The target is gamma-glutamylcyclotransferase from Gammaproteobacteria.

Target sequence: MSEAYLFVYGSLRRACAAPSHALIAEHCAFVATAHLNAQLFEIDGYPGAVASDDPRDRVTGELYRIHDEARLFATLDDYEECSARFVQPHEYRRAKRPVTAEDGRLLDAWTYLYNRPTAASRRIVSGDYLDPGPRP

Starting binder: SAEEEAERLLERLKELKEKEEEVKDKDLARRREMEYNLRSANRQVREILFIIRGGGKLSEEDRKLVEELKEKVEELQEYFEQ

Computed backbone of the complex, before any changes:
């Protein structure tokens, strides 16, 4: 039986200390800090990660082992407004992507990727939502 | 215009987002509900702007949504700005 993982890089992170973390805390166990090969953008106060072909592009996040996949994603897909009851195209999409845990392990994890153009969005160059850099 | 109203609402929601960390409400369920409502309103406003910036016209239903969002943003402001 394969293990399922979740990678979060925004307000769902334990490190953000936001109430939304509770959405994953009942269904997941923290594994490690991890990195996703992606670029991070600020989307009107919220983070959005877009997959990148440049291996130097990293988004910092948290890796969780999932206890209850069905319940977790029923909750999270609604929270991210990408479940069947929301009109497409969805702003975020759930996708499985390799992430690198802090101990060097490469694991496939579910994550929510931003699904719209980012040309007008500010890039968070650090790749870390908690280190957003100077704002204009 | 509806675009100008939506942009103003978006800026307001971003200001409220910055205030999230300052909320002192001990009712964790209510805090989660308000955080979700803030995120949902922000996303709804961005959907309206996405339509306009893509060259579409707002339907009458979309214009009614803008008016509903104005009320929702006022309620969120009351909660987050205390």
């Amino acid at each position: 039986m394969s293990e399922a993982y979740l990678f979060v890089y925004g307000s769902l992170r334990r490190a953000c200390a936001a109430p939304s973390h509770a959405l994953i805390a009942e269904h997941c166990a923290f594994v490690a800090t991890a990195h996703l090969n992606a670029q991070l953008f600020e989307i009107d106060g919220y983070p959005g990660a877009v997959a990148s072909d440049d291996p130097r592009d990293r988004v910092t996040g948290e890796l969780y082992r999932i206890h209850d996949e069905a319940r977790l994603f029923a909750t999270l897909d609604d929270y991210e407004e990408c479940s069947a009851r929301f009109v497409q195209p969805h702003e975020y999409r759930r996708a499985k992507r390799p992430v690198t845990a802090e101990d060097g392990r490469l694991l496939d994890a579910w994550t929510y990727l931003y699904n719209r153009p980012t040309a007008a969005s500010r890039r968070i160059v650090s790749g870390d939502y908690l280190d957003p850099g100077p704002r204009p | 215009s509806a675009e100008e109203e939506a942009e103003r609402l978006l800026e307001r929601l971003k200001e409220l987002k910055e205030k999230e960390e300052e909320v002192k409400d001990k009712d964790l369920a209510r805090r989660r509900e308000m955080e979700y409502n803030l995120r949902s309103a922000n996303r709804q406003v961005r959907e309206i702007l996405f339509i306009i910036r893509g060259g579409g016209k707002l339907s009458e239903e979309d214009r009614k949504l803008v008016e509903e969002l104005k009320e929702k943003v006022e309620e969120l402001q009351e909660y987050f700005e205390q």

All structures and effects on binding described here are computed predictions, not measurements.

How is the binder variant Arg43Val predicted to bind compared with the starting design? More weakly. The binder's Arg43, on helix 2, forms salt bridges with the target's Glu80 and Glu91, hydrogen-bonds to the backbone of Tyr79 and Glu80, and lies against Glu81 and Tyr92. Valine probably lacks the reach and charge for this acidic patch. The variant cannot be placed reliably on the target, and Arg43 stays.

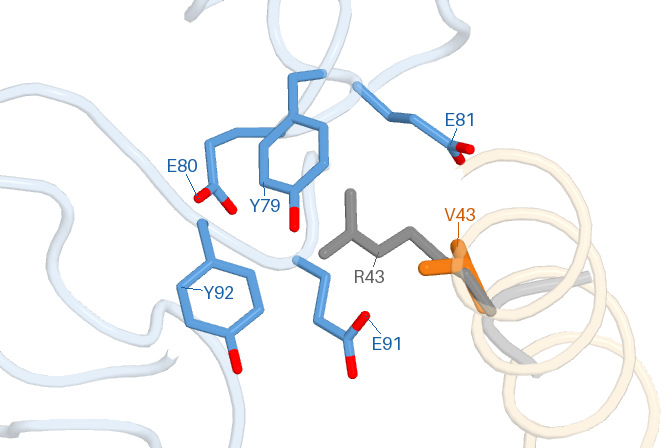
Arg43Val overlaid on the earlier pose, with the old side chain gray, the new one orange, and target residues including Glu80, Glu91 and Tyr92 blue. The close-ups each come from a single predicted structure, whose polar contacts are dashed; a bond that most other predictions lack is treated as absent in the text.

Is it true that Arg32Phe/Glu35Arg would leave binding unaffected? No, predicted binding drops. On binder helix 2, Arg32 rests against the target's Pro19 and Ala22, while Glu35 hydrogen-bonds to the side chain and backbone of the target's Ser20. Arginine cannot accept hydrogen bonds as glutamate does, which may matter, but no dependable complex emerges and either mutation could be responsible. Both are dropped.

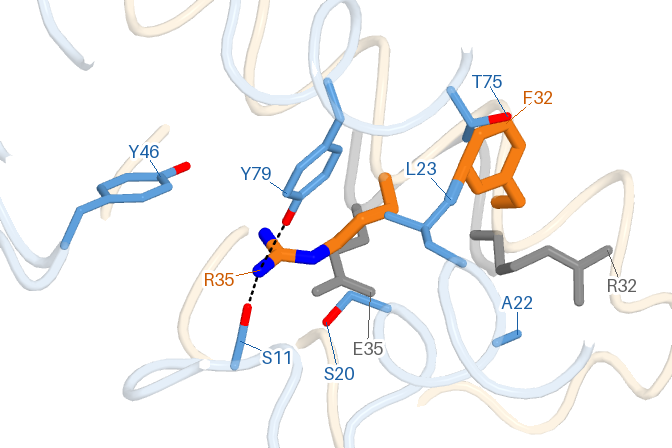
Arg32Phe/Glu35Arg with target residues including Ser20, Ala22 and Leu23.

Is predicted binding lower or higher after Lys17Arg? Lower. Lys17, on binder helix 1, lies against the target's Tyr46 and hydrogen-bonds to its Tyr129. Arginine keeps the charge, so its broader tip may be the difficulty, though the variant's placement is too uncertain to tell. Lysine remains.

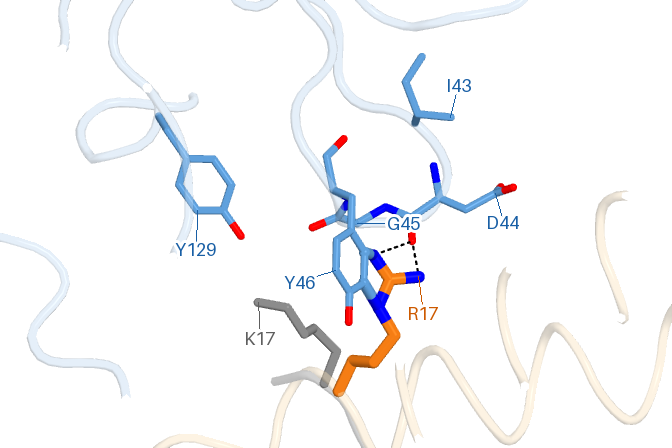
Lys17Arg near the target's Asp44, Tyr46 and Tyr129.

How does Leu38Phe/Glu47Ala compare with the best design so far, still the starting one? It is predicted to bind more weakly. On helix 2, the binder's Leu38 only grazes the target's Tyr46, and its Glu47 forms a salt bridge with the target's Arg116. Losing that charge pair or adding a bulky ring could each be costly, and there is no trustworthy structure to distinguish them. Neither mutation is kept.

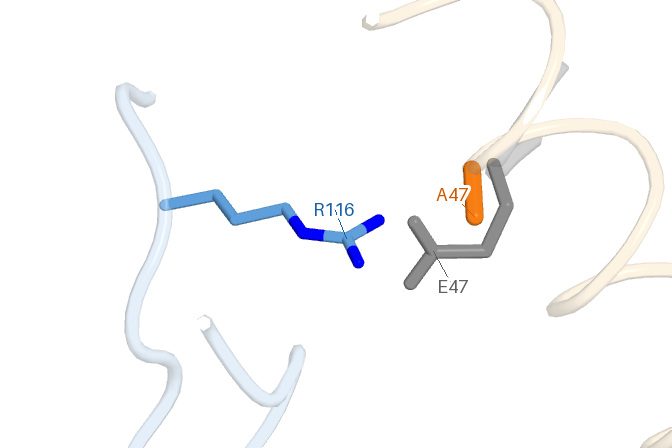
Glu47Ala and the target's Arg116.

Would Arg43Trp leave binding unchanged? No, binding is expected to fall. Tryptophan is large but uncharged, so it cannot replace the salt bridges to the target's Glu80 and Glu91. The variant finds no convincing position and is discarded, suggesting that bulk alone is insufficient here.

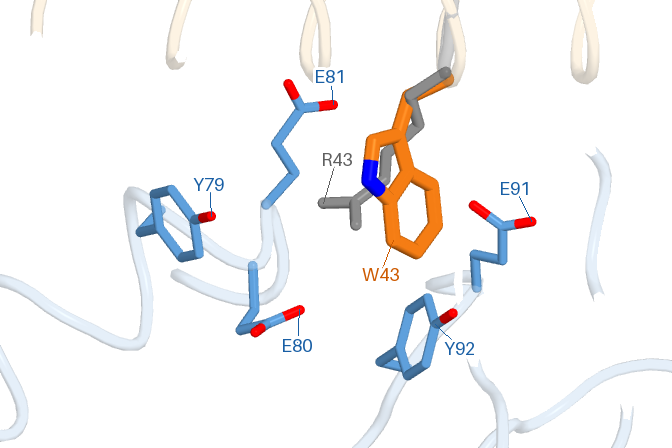
Arg43Trp overlaid on the earlier pose beside the target's Glu80, Glu81, Glu91 and Tyr92.

Does Arg31Glu/Arg32Glu lower or raise computed binding? It lowers it. Both arginines, on binder helix 2, touch the target's Pro19, and Arg32 also meets its Ala22. Neither forms a salt bridge, and the variant has no reliable placement, so the contacts offer little explanation. Added negative charge may be unwelcome near a site rich in acidic residues. The starting design stands.

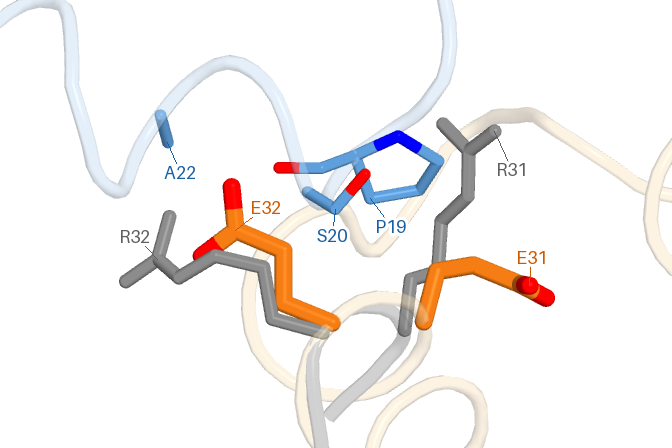
Arg31Glu/Arg32Glu overlaid on the earlier pose by the target's Pro19, Ser20 and Ala22.

How does Arg32Leu/Tyr36Val bind compared with the best design so far? Far more tightly, the prediction says. On binder helix 2, Leu32 keeps arginine's contact with the target's Pro19 and trades Ala22 for Ser20 and Leu23. The binder's Val36 sits against the target's Tyr79, as the larger tyrosine did, while its Arg43 stops packing against the target's Glu80. Leucine plausibly suits the nonpolar surface of proline and leucine, although this round alone cannot divide the credit. Both mutations are carried forward.

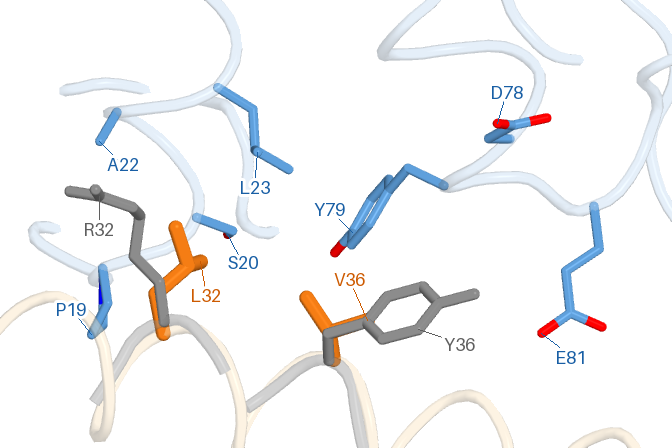
Arg32Leu/Tyr36Val with target residues including Pro19, Ser20, Leu23 and Tyr79.

Is it true that Phe50Tyr would make no difference? No, predicted binding rises. In the best design so far, Phe50 on binder helix 2 has no consistent partner, whereas Tyr50 lies against the target's Arg116. The binder's Glu35 also gains contact with the target's Pro19, and its Arg43 again packs against the target's Glu80. A ring with a polar hydroxyl may be a better neighbor for arginine, though no new hydrogen bond appears. Tyr50 is kept.

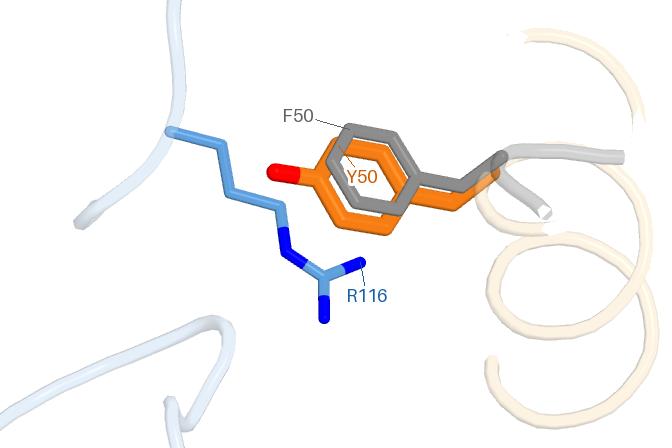
Phe50Tyr and the target's Arg116.

Is modelled binding lower or higher after Leu32Arg, which restores the original residue? Much lower. Arginine returns to the target's Pro19 and Ala22, giving up Ser20 and Leu23, and the binder's Ser40 loses its hydrogen bond to the target's Glu81. Because only position 32 changes, this round shows that leucine matters in its own right, probably through better nonpolar packing. Leu32 stays.

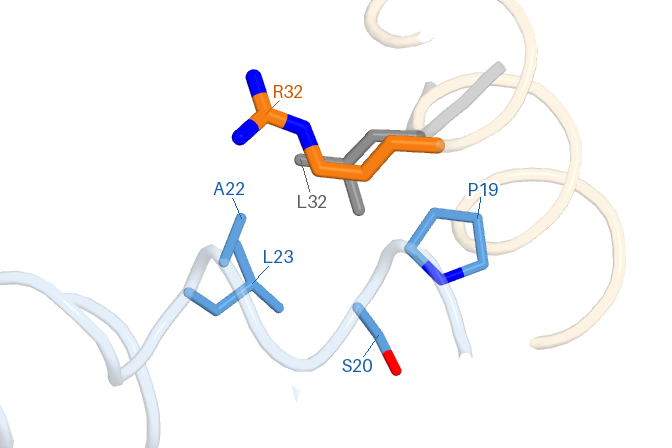
Leu32Arg beside the target's Pro19, Ser20, Ala22 and Leu23.

How does Arg43Trp fare when made in the best design so far? It is predicted to bind far more weakly. Tryptophan settles against the target's Phe86, abandoning arginine's salt bridge and backbone hydrogen bond with Glu80 and its packing against Glu81 and Tyr92. The binder's Glu47 also ends up near the target's Glu91, where like charges may repel. The new aromatic contact apparently cannot repay these costs, and the mutation is again rejected.

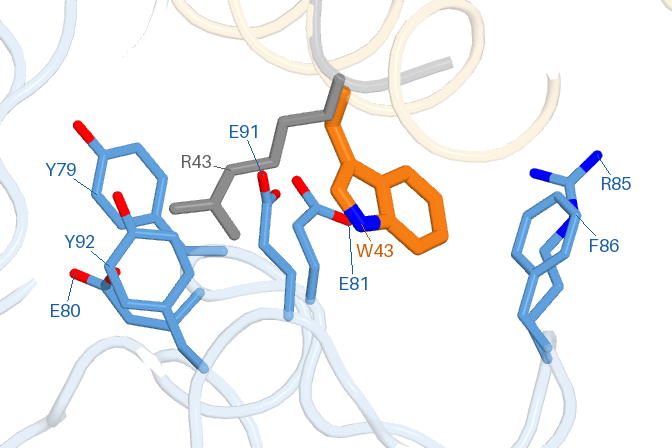
Arg43Trp with target residues including Glu80, Phe86, Glu91 and Tyr92.

Would binding be unaffected by Arg39Gln/Arg46Glu? No, it is expected to drop sharply. On binder helix 2, Arg39 lies against the target's Tyr46 and Tyr79 and forms a salt bridge with Glu80. The binder's Arg46 touches the target's Ile43 and Asp44 and pairs with Glu91. Removing one positive charge and reversing another probably suits this acidic surface poorly, but the effects cannot be separated. No credible complex results, and both arginines remain.

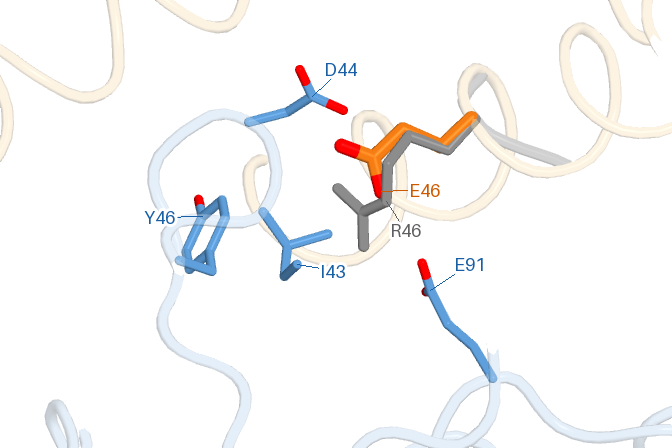
Arg46Glu overlaid on the earlier pose near the target's Ile43, Asp44 and Glu91.

Is predicted binding lower or higher after Leu38Ala/Arg46Tyr? Far lower. The binder's Leu38 has only a glancing contact with the target's Tyr46, so losing the salt bridge from binder Arg46 to target Glu91 is the more obvious suspect. Still, trimming the leucine could affect the binder's own packing, and the variant's position is unresolved. The pair is set aside.

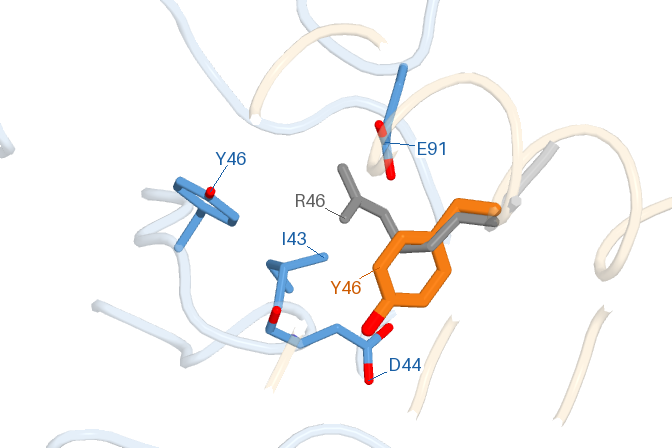
Arg46Tyr overlaid on the earlier pose with the target's Ile43, Asp44, Tyr46 and Glu91.

How does Arg39Ser/Ser40Asn compare with the best design so far? Its computed binding is much weaker. The binder's Ser39 touches the target's Tyr46 and makes a backbone hydrogen bond with it, but no longer reaches Tyr79 or Glu80. Next along helix 2, Asn40 merely brushes the target's Tyr79 and Cys82, losing serine's hydrogen bond to Glu81. The binder's Arg43 sheds contacts too. A poorer hold on this stretch of the target probably explains the result, and neither mutation is retained.

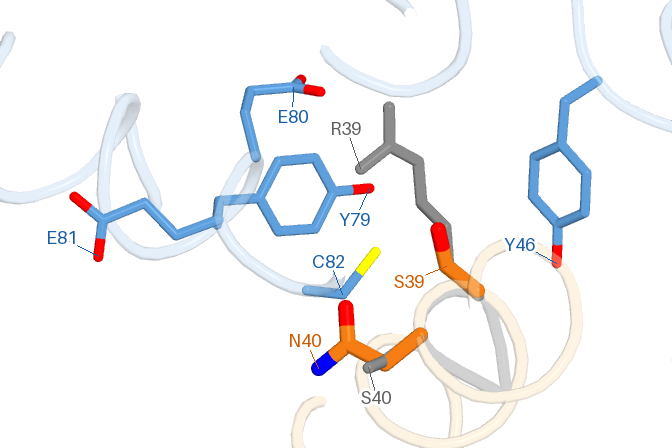
Arg39Ser/Ser40Asn by the target's Tyr46, Tyr79, Glu80, Glu81 and Cys82.

Is it true that Ser40Tyr/Arg43Lys would leave binding as it is? No, predicted binding falls steeply. The binder's Lys43 keeps the hydrogen bond to the backbone of the target's Glu80, but moves its salt bridge from Glu80 to Glu91 and loses Tyr92. The binder's Tyr40 hardly meets the target's Glu81, to which serine was hydrogen-bonded. Positive charge alone may not replace arginine's flat, branched tip, though tyrosine could equally be at fault. Both are dropped.

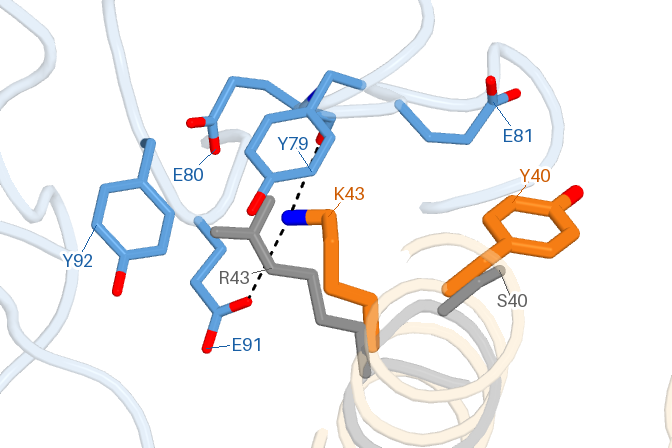
Ser40Tyr/Arg43Lys among the target's Glu80, Glu81, Glu91 and Tyr92.

Does Lys14Tyr/Leu38Gly lower or raise modelled binding? It lowers it greatly. Lys14, on binder helix 1, forms a salt bridge with the target's Asp44 that tyrosine cannot supply, while glycine may destabilize helix 2. With no reliable structure for the pair, either explanation is possible. The best design so far is unchanged.

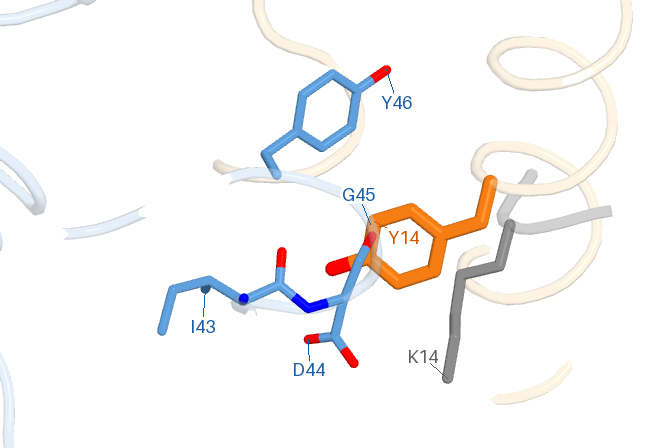
Lys14Tyr overlaid on the earlier pose near the target's Ile43, Asp44, Gly45 and Tyr46.

How does Arg39Asn bind relative to the best design so far? Far more weakly, according to the prediction. Asparagine hydrogen-bonds to the target's Tyr46 and Tyr79, but loses the packing against Tyr79 and the salt bridge with Glu80. Farther away, the binder's Lys17 loses its hydrogen bond to the target's Tyr129. The new hydrogen bonds apparently do not compensate for a shorter reach, so asparagine is not kept.

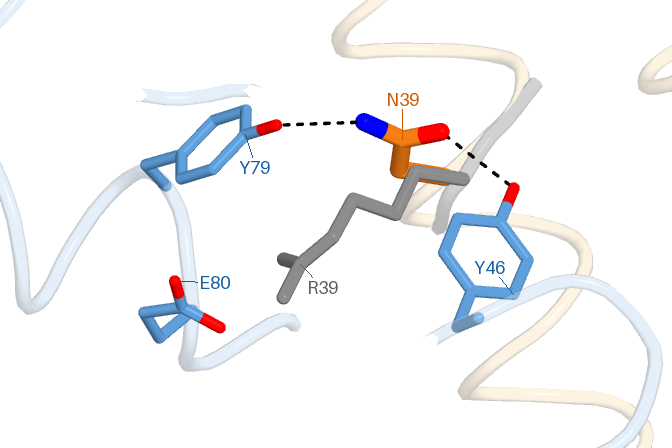
Arg39Asn with the target's Tyr46, Tyr79 and Glu80.

Would Arg39Tyr/Ser40His leave binding unaffected? No, binding is predicted to rise. The binder's Tyr39 nestles against the target's Tyr46, Tyr79 and Glu80, replacing the salt bridge to Glu80 with a hydrogen bond. Its neighbor His40 hydrogen-bonds to the backbone of the target's Tyr79 and rests against Glu81. The binder's Arg46 gains a salt bridge with the target's Asp44, although some packing elsewhere is lost. Reach and packing may therefore matter more than charge at position 39, but neither mutation is tested alone. Both are kept.

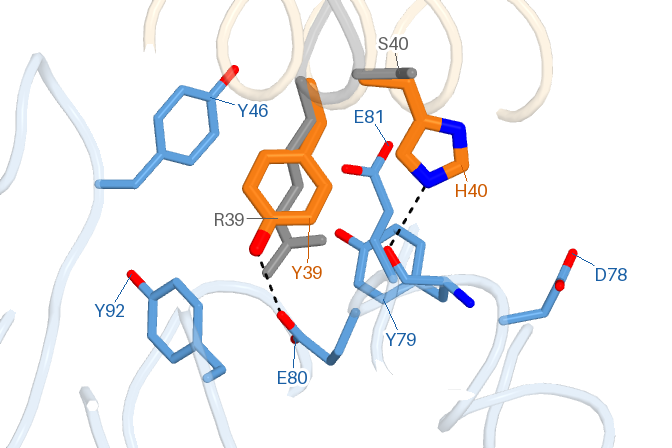
Arg39Tyr/Ser40His with target residues including Tyr46, Tyr79, Glu80 and Glu81.

The best design overall carries Arg32Leu/Tyr36Val/Arg39Tyr/Ser40His/Phe50Tyr. It is predicted to bind far more tightly than the starting design, with a confidently modelled interface.

Final binder: SAEEEAERLLERLKELKEKEEEVKDKDLARRLEMEVNLYHANRQVREILYIIRGGGKLSEEDRKLVEELKEKVEELQEYFEQ

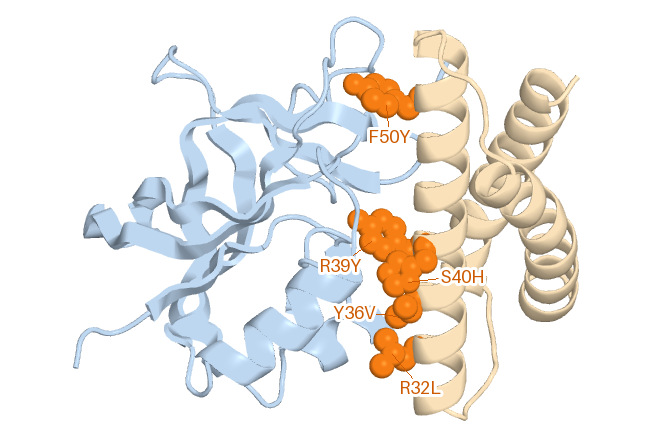
The whole final complex, with the target pale blue, the binder pale orange, and side chains that differ from the start as orange spheres.

Against this target, the predictions favor a binder whose helix 2 carries most of the interface. They favor arginines at binder positions 43 and 46, facing the target's acidic Asp44, Glu80 and Glu91, and a nonpolar leucine at 32, against the target's Pro19 and Leu23. Binder position 39 appears to need a side chain that spans the target's Tyr46 and Tyr79 and reaches Glu80. Arginine serves, and tyrosine paired with histidine at 40 does better. Valine is sufficient at binder position 36, while tyrosine at 50 joins glutamate at 47 in meeting the target's Arg116. From helix 1, the binder's Lys14 and Lys17 add support at the target's Asp44, Tyr46 and Tyr129.

The predictions argue against replacing the binder's Arg43, shortening its side chain at 39, or putting arginine at 17 or 32. Less certainly, because the evidence comes from paired mutations, they also disfavor acidic residues at binder positions 31, 32 and 46, and the loss of its Lys14, Glu35, Leu38, Arg46 or Glu47.